# Fitting a nanobody to a bacterial GTP-binding protein

A glycine, the one residue with no side chain, sits in a strand of this site, near a helix rich in glutamates and lysines. The target is a GTP-binding protein from Eubacteriales, possibly just one domain of it, and the binder is a 126-residue nanobody. Every structure and binding outcome here is computed, not measured.

Target: MAKKGITVGLNINNKSEDFNELMIELENLCSACDIDVVGSITQNAKQVNRAFYIGTGKVEEILNLIKKENIEIVIFYNELSTSQLKNLEEKLNCEIIDRTALILDIFAQRAKN

Starting nanobody: QVQLQESGGGLVAAGGSLRLSCAASGNIDSILIMGWYRQAPGKERELVASIWFGGTTKYADSVKGRFTISRDNAKNTVYLAMASLKPEDTAVYYCAALARSGKRITISDDTEYSYWGQGTQVTVSS

This is the structural model for those sequences.
């Protein structure tokens, strides 16, 4: 059964003028991994939060969404450090993966087939 | 569609209290956040307080400790209890709601609240 998920992305220093399109591509990758993405949360920022990558206010917004929508997995467009991933899993009590992990899962599926 | 109806505004002396109410009707299951904004003459609309469906609240620094936002789920009503009112609190207070569009949830730095009430005047005399 498909996991219910949301995508999260930080557009650092407005590096990507088409950031929304990149988030749509991420959703397509999620679909290929049996993740049913029901929402997308983005933030513009100059720097990342050391503990959570995203701002603490955004973490609280995501926690509220996880509870309301029974979200099972959160997929970050950006690469997370090991500590950021651990901190987010603890705070959100939810499976957290980033784009790199998602791409590796796709490659693993191709190797089986 | 969500409809929002404010009540409870009025004239009050400095140091006094008021309680604003916002009743929600229509497709209330789509609501993620309800909140109060205010707009004083010649100023931009500003967030006063918000409450998520899960109960998490946020307040503007100017009202922390004096205002309390709460929710009555049975009545689908959000309240703003205003205490220690100052003349600077004089404004039109608007109830607002952020709701999902269909089954999709999108939140960005530029996401505007989806629904707004007509506003209720609060006037604090010195």
């Amino acid at each position: 059964m498909a996991k219910k998920g949301i995508t999260v992305g930080l557009n650092i220093n407005n590096k990507s003028e088409d950031f929304n399109e990149l988030m749509i591509e991420l959703e397509n990758l999620c679909s290929a991994c049996d993740i049913d993405v029901v929402g997308s949360i983005t933030q513009n920022a100059k720097q990342v939060n050391r503990a959570f990558y995203i701002g603490t206010g955004k973490v609280e917004e995501i926690l509220n969404l996880i509870k309301k929508e029974n979200i099972e997995i959160v997929i970050f467009y950006n690469e997370l450090s090991t500590s950021q991933l651990k901190n987010l899993e603890e705070k959100l009590n939810c499976e957290i993966i980033d784009r790199t992990a998602l791409i590796l899962d796709i490659f693993a599926q191709r190797a089986k087939n | 569609q969500v409809q929002l109806q404010e009540s409870g505004g009025g004239l009050v002396a400095a140091g006094g209290s008021l309680r604003l109410s916002c009743a929600a009707s229509g497709n209330i299951d789509s609501i993620l956040i309800m909140g109060w904004y205010r707009q004083a003459p010649g100023k931009e609309r500003e967030l006063v307080a918000s409450i998520w469906f899960g109960g998490t609240t946020k307040y503007a620094d100017s009202v922390k400790g004096r205002f309390t936002i709460s929710r009555d789920n049975a009545k689908n009503t959000v309240y703003l209890a205003m205490a220690s009112l100052k003349p600077e609190d004089t404004a039109v207070y608007y109830c607002a709601a952020l709701a999902r569009s269909g089954k999709r949830i999108t939140i960005s730095d530029d996401t505007e609240y989806s629904y707004w009430g007509q506003g209720t005047q609060v006037t604090v005399s010195s």

Numbering runs sequentially along each chain, not by an antibody scheme. All mutations are in the binder, and each step starts from the best design so far.

## Step 1: F53Y, R100K, I107L

F53 in CDR2 rests against target N64 and K68. In CDR3, R100 forms a salt bridge with target E69, and I107 pairs backbones with target S40 and T42. Is it true that these mutations leave predicted binding unaffected?

No, it rises, and all three carry forward. Y53 keeps K68 but loses N64, while K100 keeps the salt bridge and also packs against E69. L107 holds the backbone pairing and reaches target I41. Added packing may explain the gain, though no single mutation can be credited.

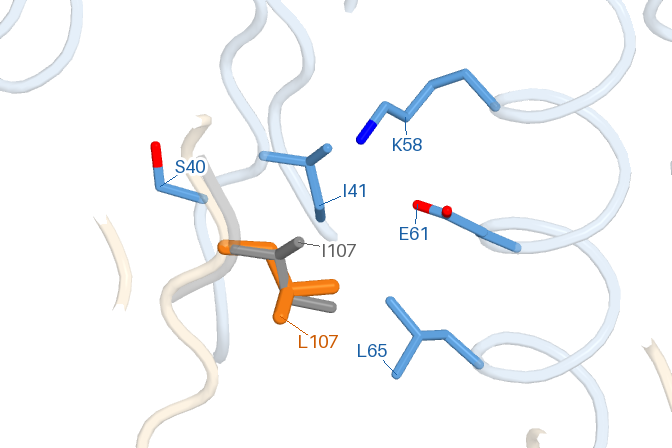
I107L beside target S40, I41 and L65, with the old side chain gray, the new one orange and target residues blue. In every panel, a dashed line is a polar contact in that particular model; the text goes by what most predictions agree on, which may be fewer bonds.

## Step 2: T56L, R104N, S108Y

T56 in CDR2 hydrogen-bonds to target N64. In CDR3, R104 forms a salt bridge with target E27 and lies over the strand's glycine, G39, while S108 grazes target T42. Do these mutations improve predicted binding?

No, they make it far worse, with no reliable pose. Leucine lacks threonine's hydroxyl, and asparagine is shorter than arginine and uncharged, so the links to N64 and E27 may both suffer.

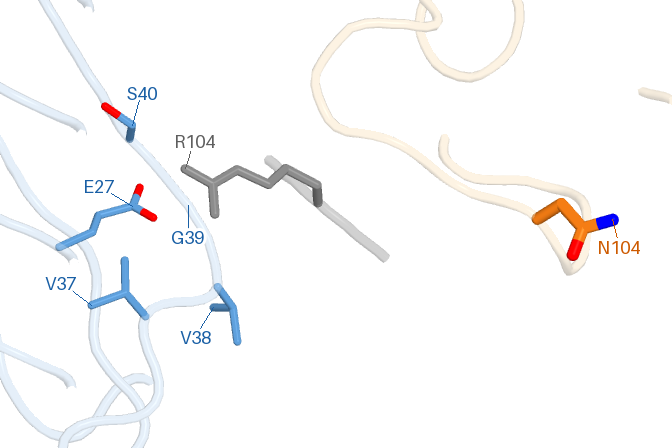
R104N overlaid on the earlier pose, near target E27, V38 and G39.

## Step 3: I28T, R104Y, S108G

I28 in CDR1 has no stable contact with the target. R104 meets target E27 and G39, and S108 skims target T42. Keep or toss this trio, going by predicted binding?

Toss; it worsens, and the binder's placement is uncertain. Losing the salt bridge or loosening the loop with glycine could contribute, but this variant cannot separate the causes.

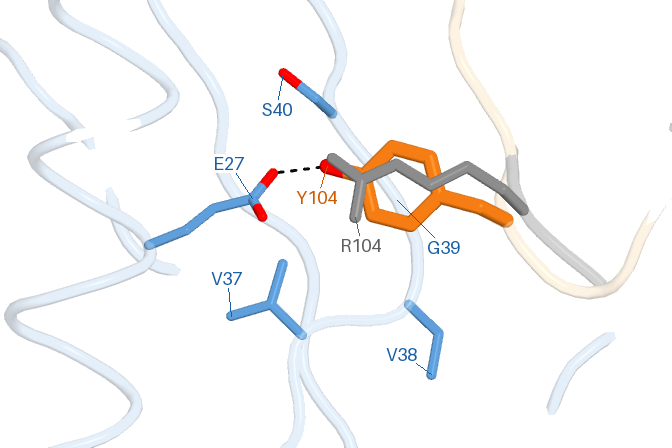
R104Y with target E27 and the stretch from V37 to S40.

## Step 4: R104Y, S108G

The same CDR3 mutations come without I28T, again replacing the arginine at target E27 and the serine near target T42. Would this variant be expected to outcompete the best design so far?

Plausibly not; they look evenly matched, and it is not adopted. Y104 hydrogen-bonds to E27 and packs against it and target V38, G39 and S40. G108 still only brushes T42, and binder D109 gains contact with target Q43. A flat ring lying over glycine may make up for the lost salt bridge.

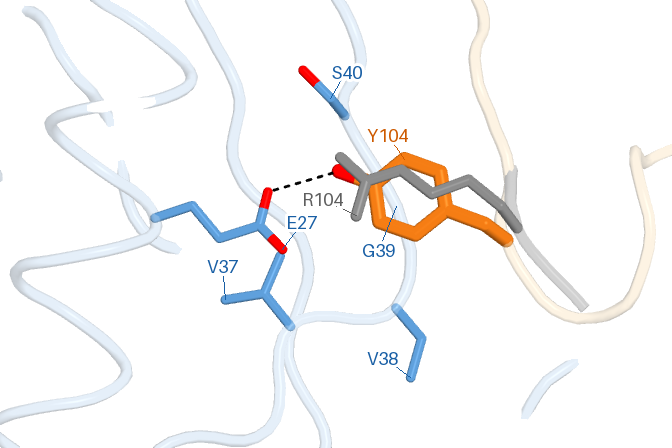
R104Y alongside target E27, V38, G39 and S40.

## Step 5: K100Y, T106I, L107I

K100 pairs its charge with target E69, T106 scarcely meets target S40, and L107 binds the target strand's backbone while touching I41. Which way does predicted affinity move with these mutations?

Sharply downward, and no dependable pose emerges. Tyrosine cannot supply the salt bridge, a likely cost. The return to isoleucine at 107 may also undo part of the gain from step 1.

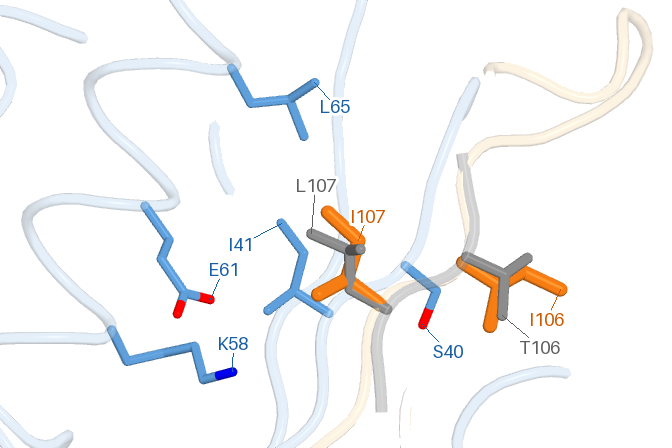
L107I and T106I near target S40, I41 and L65.

## Step 6: I31V, G54A, D109L

I31 in CDR1 and G54 in CDR2 just reach target K68 and N64, respectively. D109 in CDR3 hydrogen-bonds to target N44, including its backbone. Is it true that predicted binding is indifferent to these mutations?

No, it drops steeply, leaving the pose unresolved. Leucine's side chain cannot make aspartate's hydrogen bonds, and alanine may strain a turn that suits glycine.

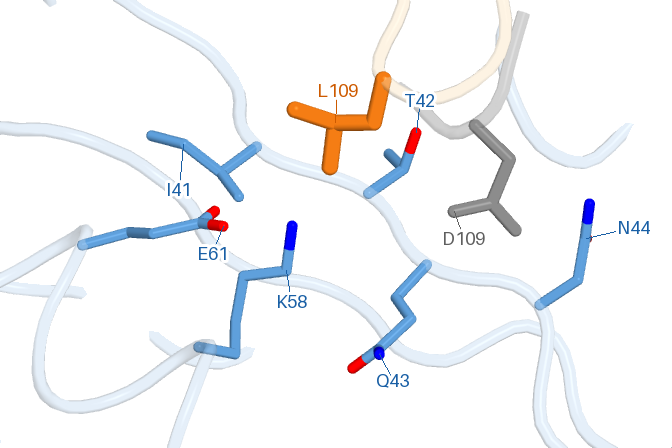
D109L superimposed on the earlier pose, beside target T42, Q43 and N44.

## Step 7: L32P, Y53Q

L32 in CDR1 and Y53 in CDR2 both lean on target K68. Does this pair of mutations improve modelled binding?

No, it makes it much worse, with no trustworthy placement. Lysine's long hydrocarbon stem offers a surface for leucine or a ring to cover. Glutamine probably covers it less well, and proline may distort CDR1.

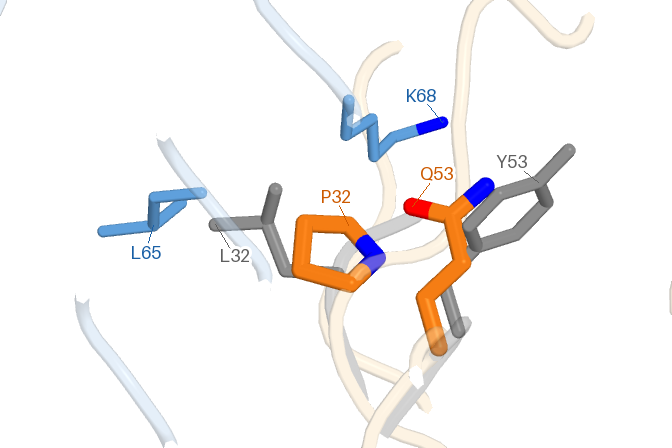
L32P and Y53Q set on the earlier pose, with target L65 and K68.

## Step 8: L32I, Y53H, I105T

L32 and Y53 flank target K68. I105 in CDR3 pairs backbones with target V38 and S40, and its side chain meets target L65 and E69. On predicted binding, are these mutations worth keeping?

No; binding worsens greatly and the pose is uncertain. Threonine retains isoleucine's branching but puts a hydroxyl by the greasy L65, a plausible penalty. The changes around K68 may add to it.

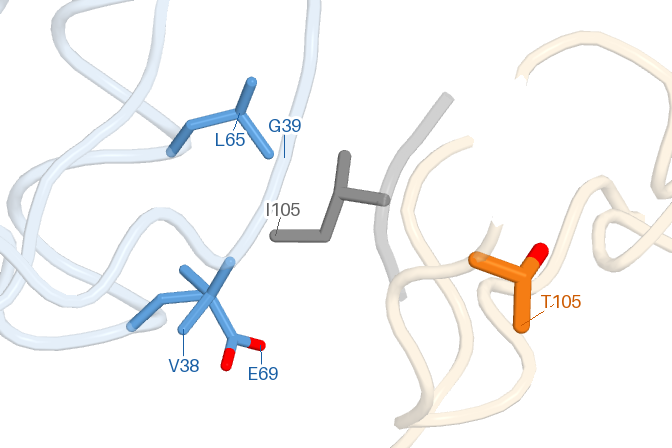
I105T placed on the earlier pose, among target V38, G39, L65 and E69.

## Step 9: L32F, G54W, D109Y

L32 touches target K68, G54 lies at the fringe of target N64, and D109 hydrogen-bonds to target N44. Would a variant with rings at all three positions be predicted to beat the best design so far?

No, it would plausibly lose by a wide margin, and it finds no convincing pose. The added bulk may crowd the interface, and tyrosine is unlikely to reproduce aspartate's hydrogen bonds.

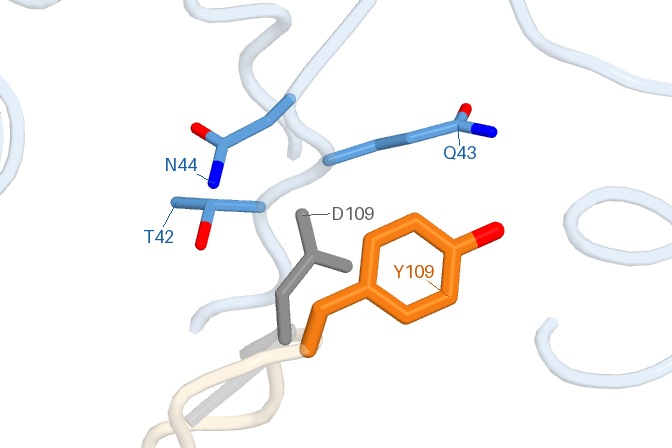
D109Y next to target T42, Q43 and N44.

## Step 10: M34V, K103R

M34 in CDR1 makes no lasting contact with the target, and K103 in CDR3 only brushes target V38. Where does computed affinity go with these mutations?

Upward, and both carry forward. R103 forms a salt bridge with target D36, perhaps because arginine's longer reach and broad charged tip suit that carboxylate. This is the likelier source of the gain, although V34, still off the interface, could act indirectly.

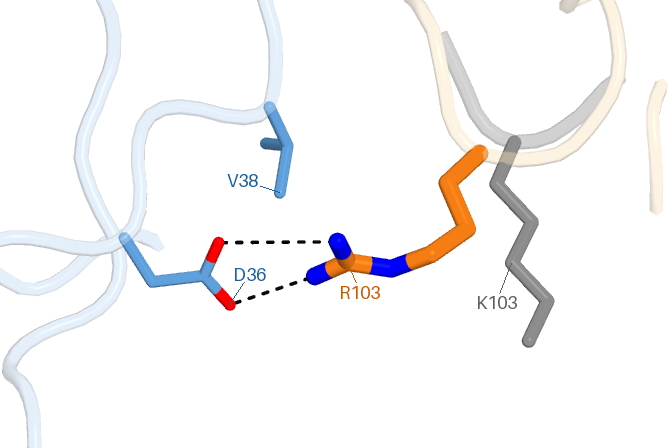
K103R with target D36 and V38.

## Step 11: R104Y, S108G

The pair from step 4 returns, now with binder V34 and R103 present. R104 still engages target E27 and G39, and S108 grazes target T42. Is it true that predicted binding stays unaffected?

No, it falls a long way, with no reliable pose. The contacts do not explain the contrast with step 4, but the effect of these mutations seems to depend on the rest of the sequence.

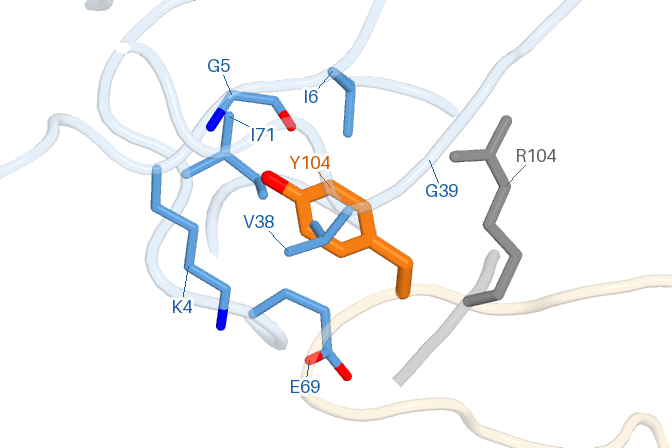
R104Y overlaid on the earlier pose, with target residues including V38, G39 and E69.

## Step 12: L32D, I105E, T106S

L32 rests on target K68, I105 holds the target strand and packs against L65 and E69, and T106 skims target S40. Do these mutations strengthen predicted binding?

No, they weaken it severely, and the binder cannot be placed with confidence. Glutamate at 105 would bring a negative charge against hydrophobic L65 and the like-charged E69. Any attraction between binder D32 and K68 appears insufficient to compensate.

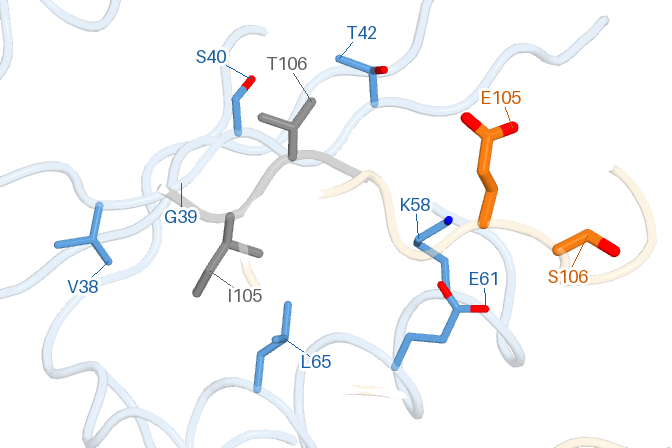
I105E and T106S on the earlier pose, near target V38, S40 and L65.

## Step 13: G54S, T56W, L107F

G54 lies just by target N64, T56 hydrogen-bonds to it, and L107 sits on the target strand against I41. Keep or toss these mutations, judged by modelled binding?

Toss; it is far worse, and no firm pose results. Tryptophan removes the hydroxyl near N64, and phenylalanine may be too large for the space beside I41.

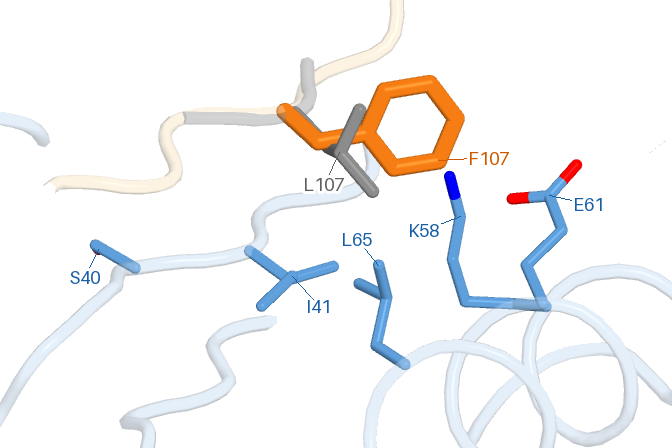
L107F among target S40, I41, K58, E61 and L65.

## Step 14: R104Y, L107I, S108G

R104 contacts target E27 and G39, L107 meets target S40, I41 and T42, and S108 lightly touches T42. Is this variant predicted to outcompete the best design so far?

No, it would plausibly lose heavily, although it does have a pose. Y104 hydrogen-bonds to E27 and covers it along with target V38 and G39. I107 and G108 keep their predecessors' contacts. Little here explains the loss, which shows that a plausible interface does not guarantee a good prediction.

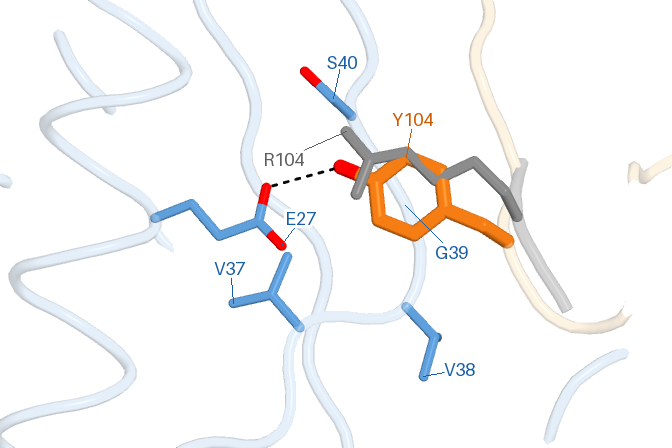
R104Y beside target E27, V38 and G39.

## Step 15: G55L, I105L, L107G

G55 in CDR2 grazes target N64. I105 and L107 pair with the target strand, their side chains meeting target L65 and E69, and I41, respectively. In which direction do these mutations move predicted affinity?

Far downward, with the pose in doubt. Glycine at 107 removes the side chain that meets I41, and its flexibility probably weakens the strand pairing. The two new leucines cannot be judged separately.

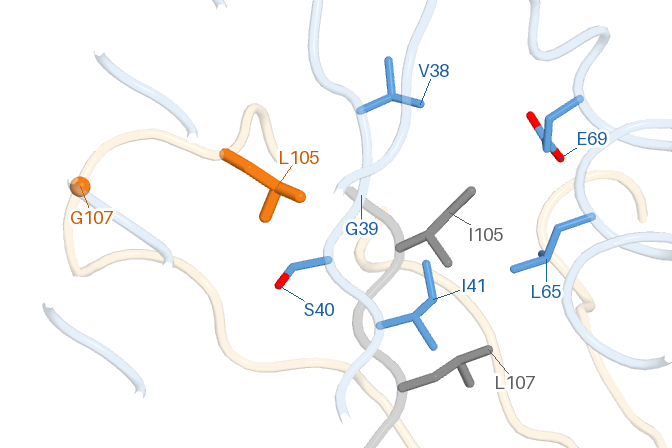
I105L and L107G superimposed on the earlier pose, near target V38, S40, I41 and L65.

## Step 16: I28T, I33A, R104Y

I28 and I33 in CDR1 have no steady hold on the target, while R104 pairs with target E27 and lies over G39. Is it true that these mutations leave expected binding unchanged?

No, it rises, and all three carry forward. Y104 hydrogen-bonds to E27 and packs against it and target V38, G39 and S40. Binder G55 and T56 gain backbone hydrogen bonds to target N64, and binder K58 forms a salt bridge with target E60, while binder L32 leaves target K68.

T28 and A33 stay off the interface but may let the loops settle differently. This is also the only Y104 variant that retains S108, so the credit cannot be assigned.

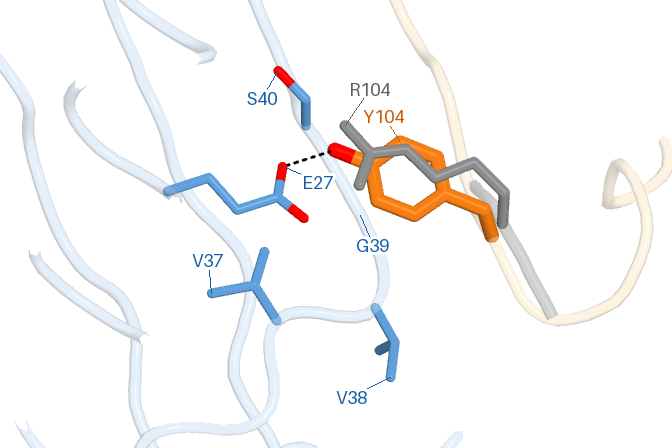
R104Y with target E27, V37, V38, G39 and S40.

## Step 17: W52H, G54Y, S108Q

W52 in CDR2 packs against target E61 and N64. G54 is at the edge of target N64, K67 and K68, and S108 just reaches target T42 and K58. Do these mutations improve computed binding?

No, they make it much worse, and no credible pose remains. Histidine offers the helix less surface than tryptophan, and tyrosine at 54 may crowd it or strain the turn.

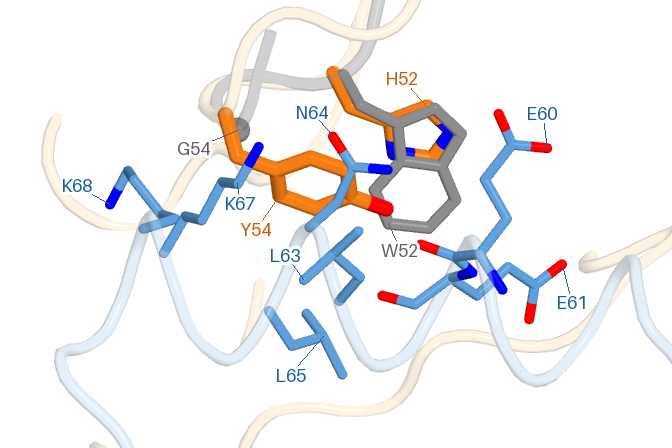
G54Y and W52H laid on the earlier pose, facing target E61, N64, K67 and K68.

## The resulting design

The best design overall comes from step 16 and carries I28T, I33A, M34V, F53Y, R100K, K103R, R104Y and I107L. Its predicted binding is far better than the starting nanobody's, and its modelled interface is moderately confident.

Final nanobody: QVQLQESGGGLVAAGGSLRLSCAASGNTDSILAVGWYRQAPGKERELVASIWYGGTTKYADSVKGRFTISRDNAKNTVYLAMASLKPEDTAVYYCAALAKSGRYITLSDDTEYSYWGQGTQVTVSS

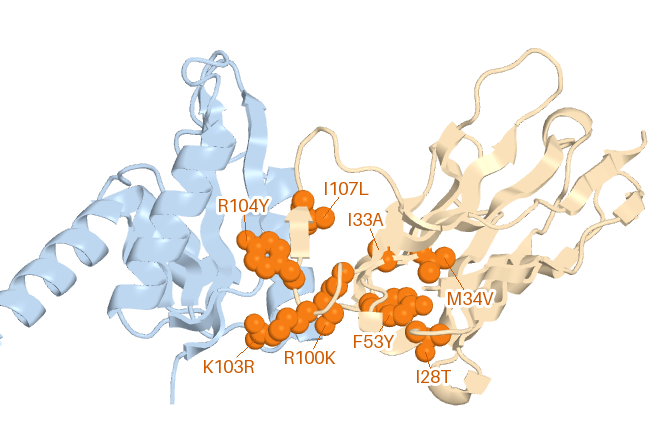
The whole final complex, with the target pale blue, the binder pale orange and side chains that differ from the start as orange spheres.

## What this target wants from a binder

The predictions favor a CDR3 that pairs its backbone with target V38, S40 and T42. Binder I105 and L107 make that pairing and supply hydrophobic side chains for target L65 and I41. Around them, the favored design has lysine at 100 for target E69, arginine at 103 for target D36, and aspartate at 109 for target N44. Tyrosine at 104 can cover target G39 and hydrogen-bond to E27, but it accompanies a gain in only one sequence context.

Along the target helix, the predictions favor binder W52 against E61 and N64, Y53 against K68, and T56 hydrogen-bonding to N64. Binder K58 pairs with target E60, and binder L32 ends up against target L65 and E69.

Variants fare poorly when they put polar residues at 105, glycine or a ring at 107, or larger residues in place of binder G54 and G55. The same holds for replacing binder L32, T56 or D109, or removing the positive charge at 100. Because every step combines mutations, these are patterns in the predictions and not verdicts on single residues.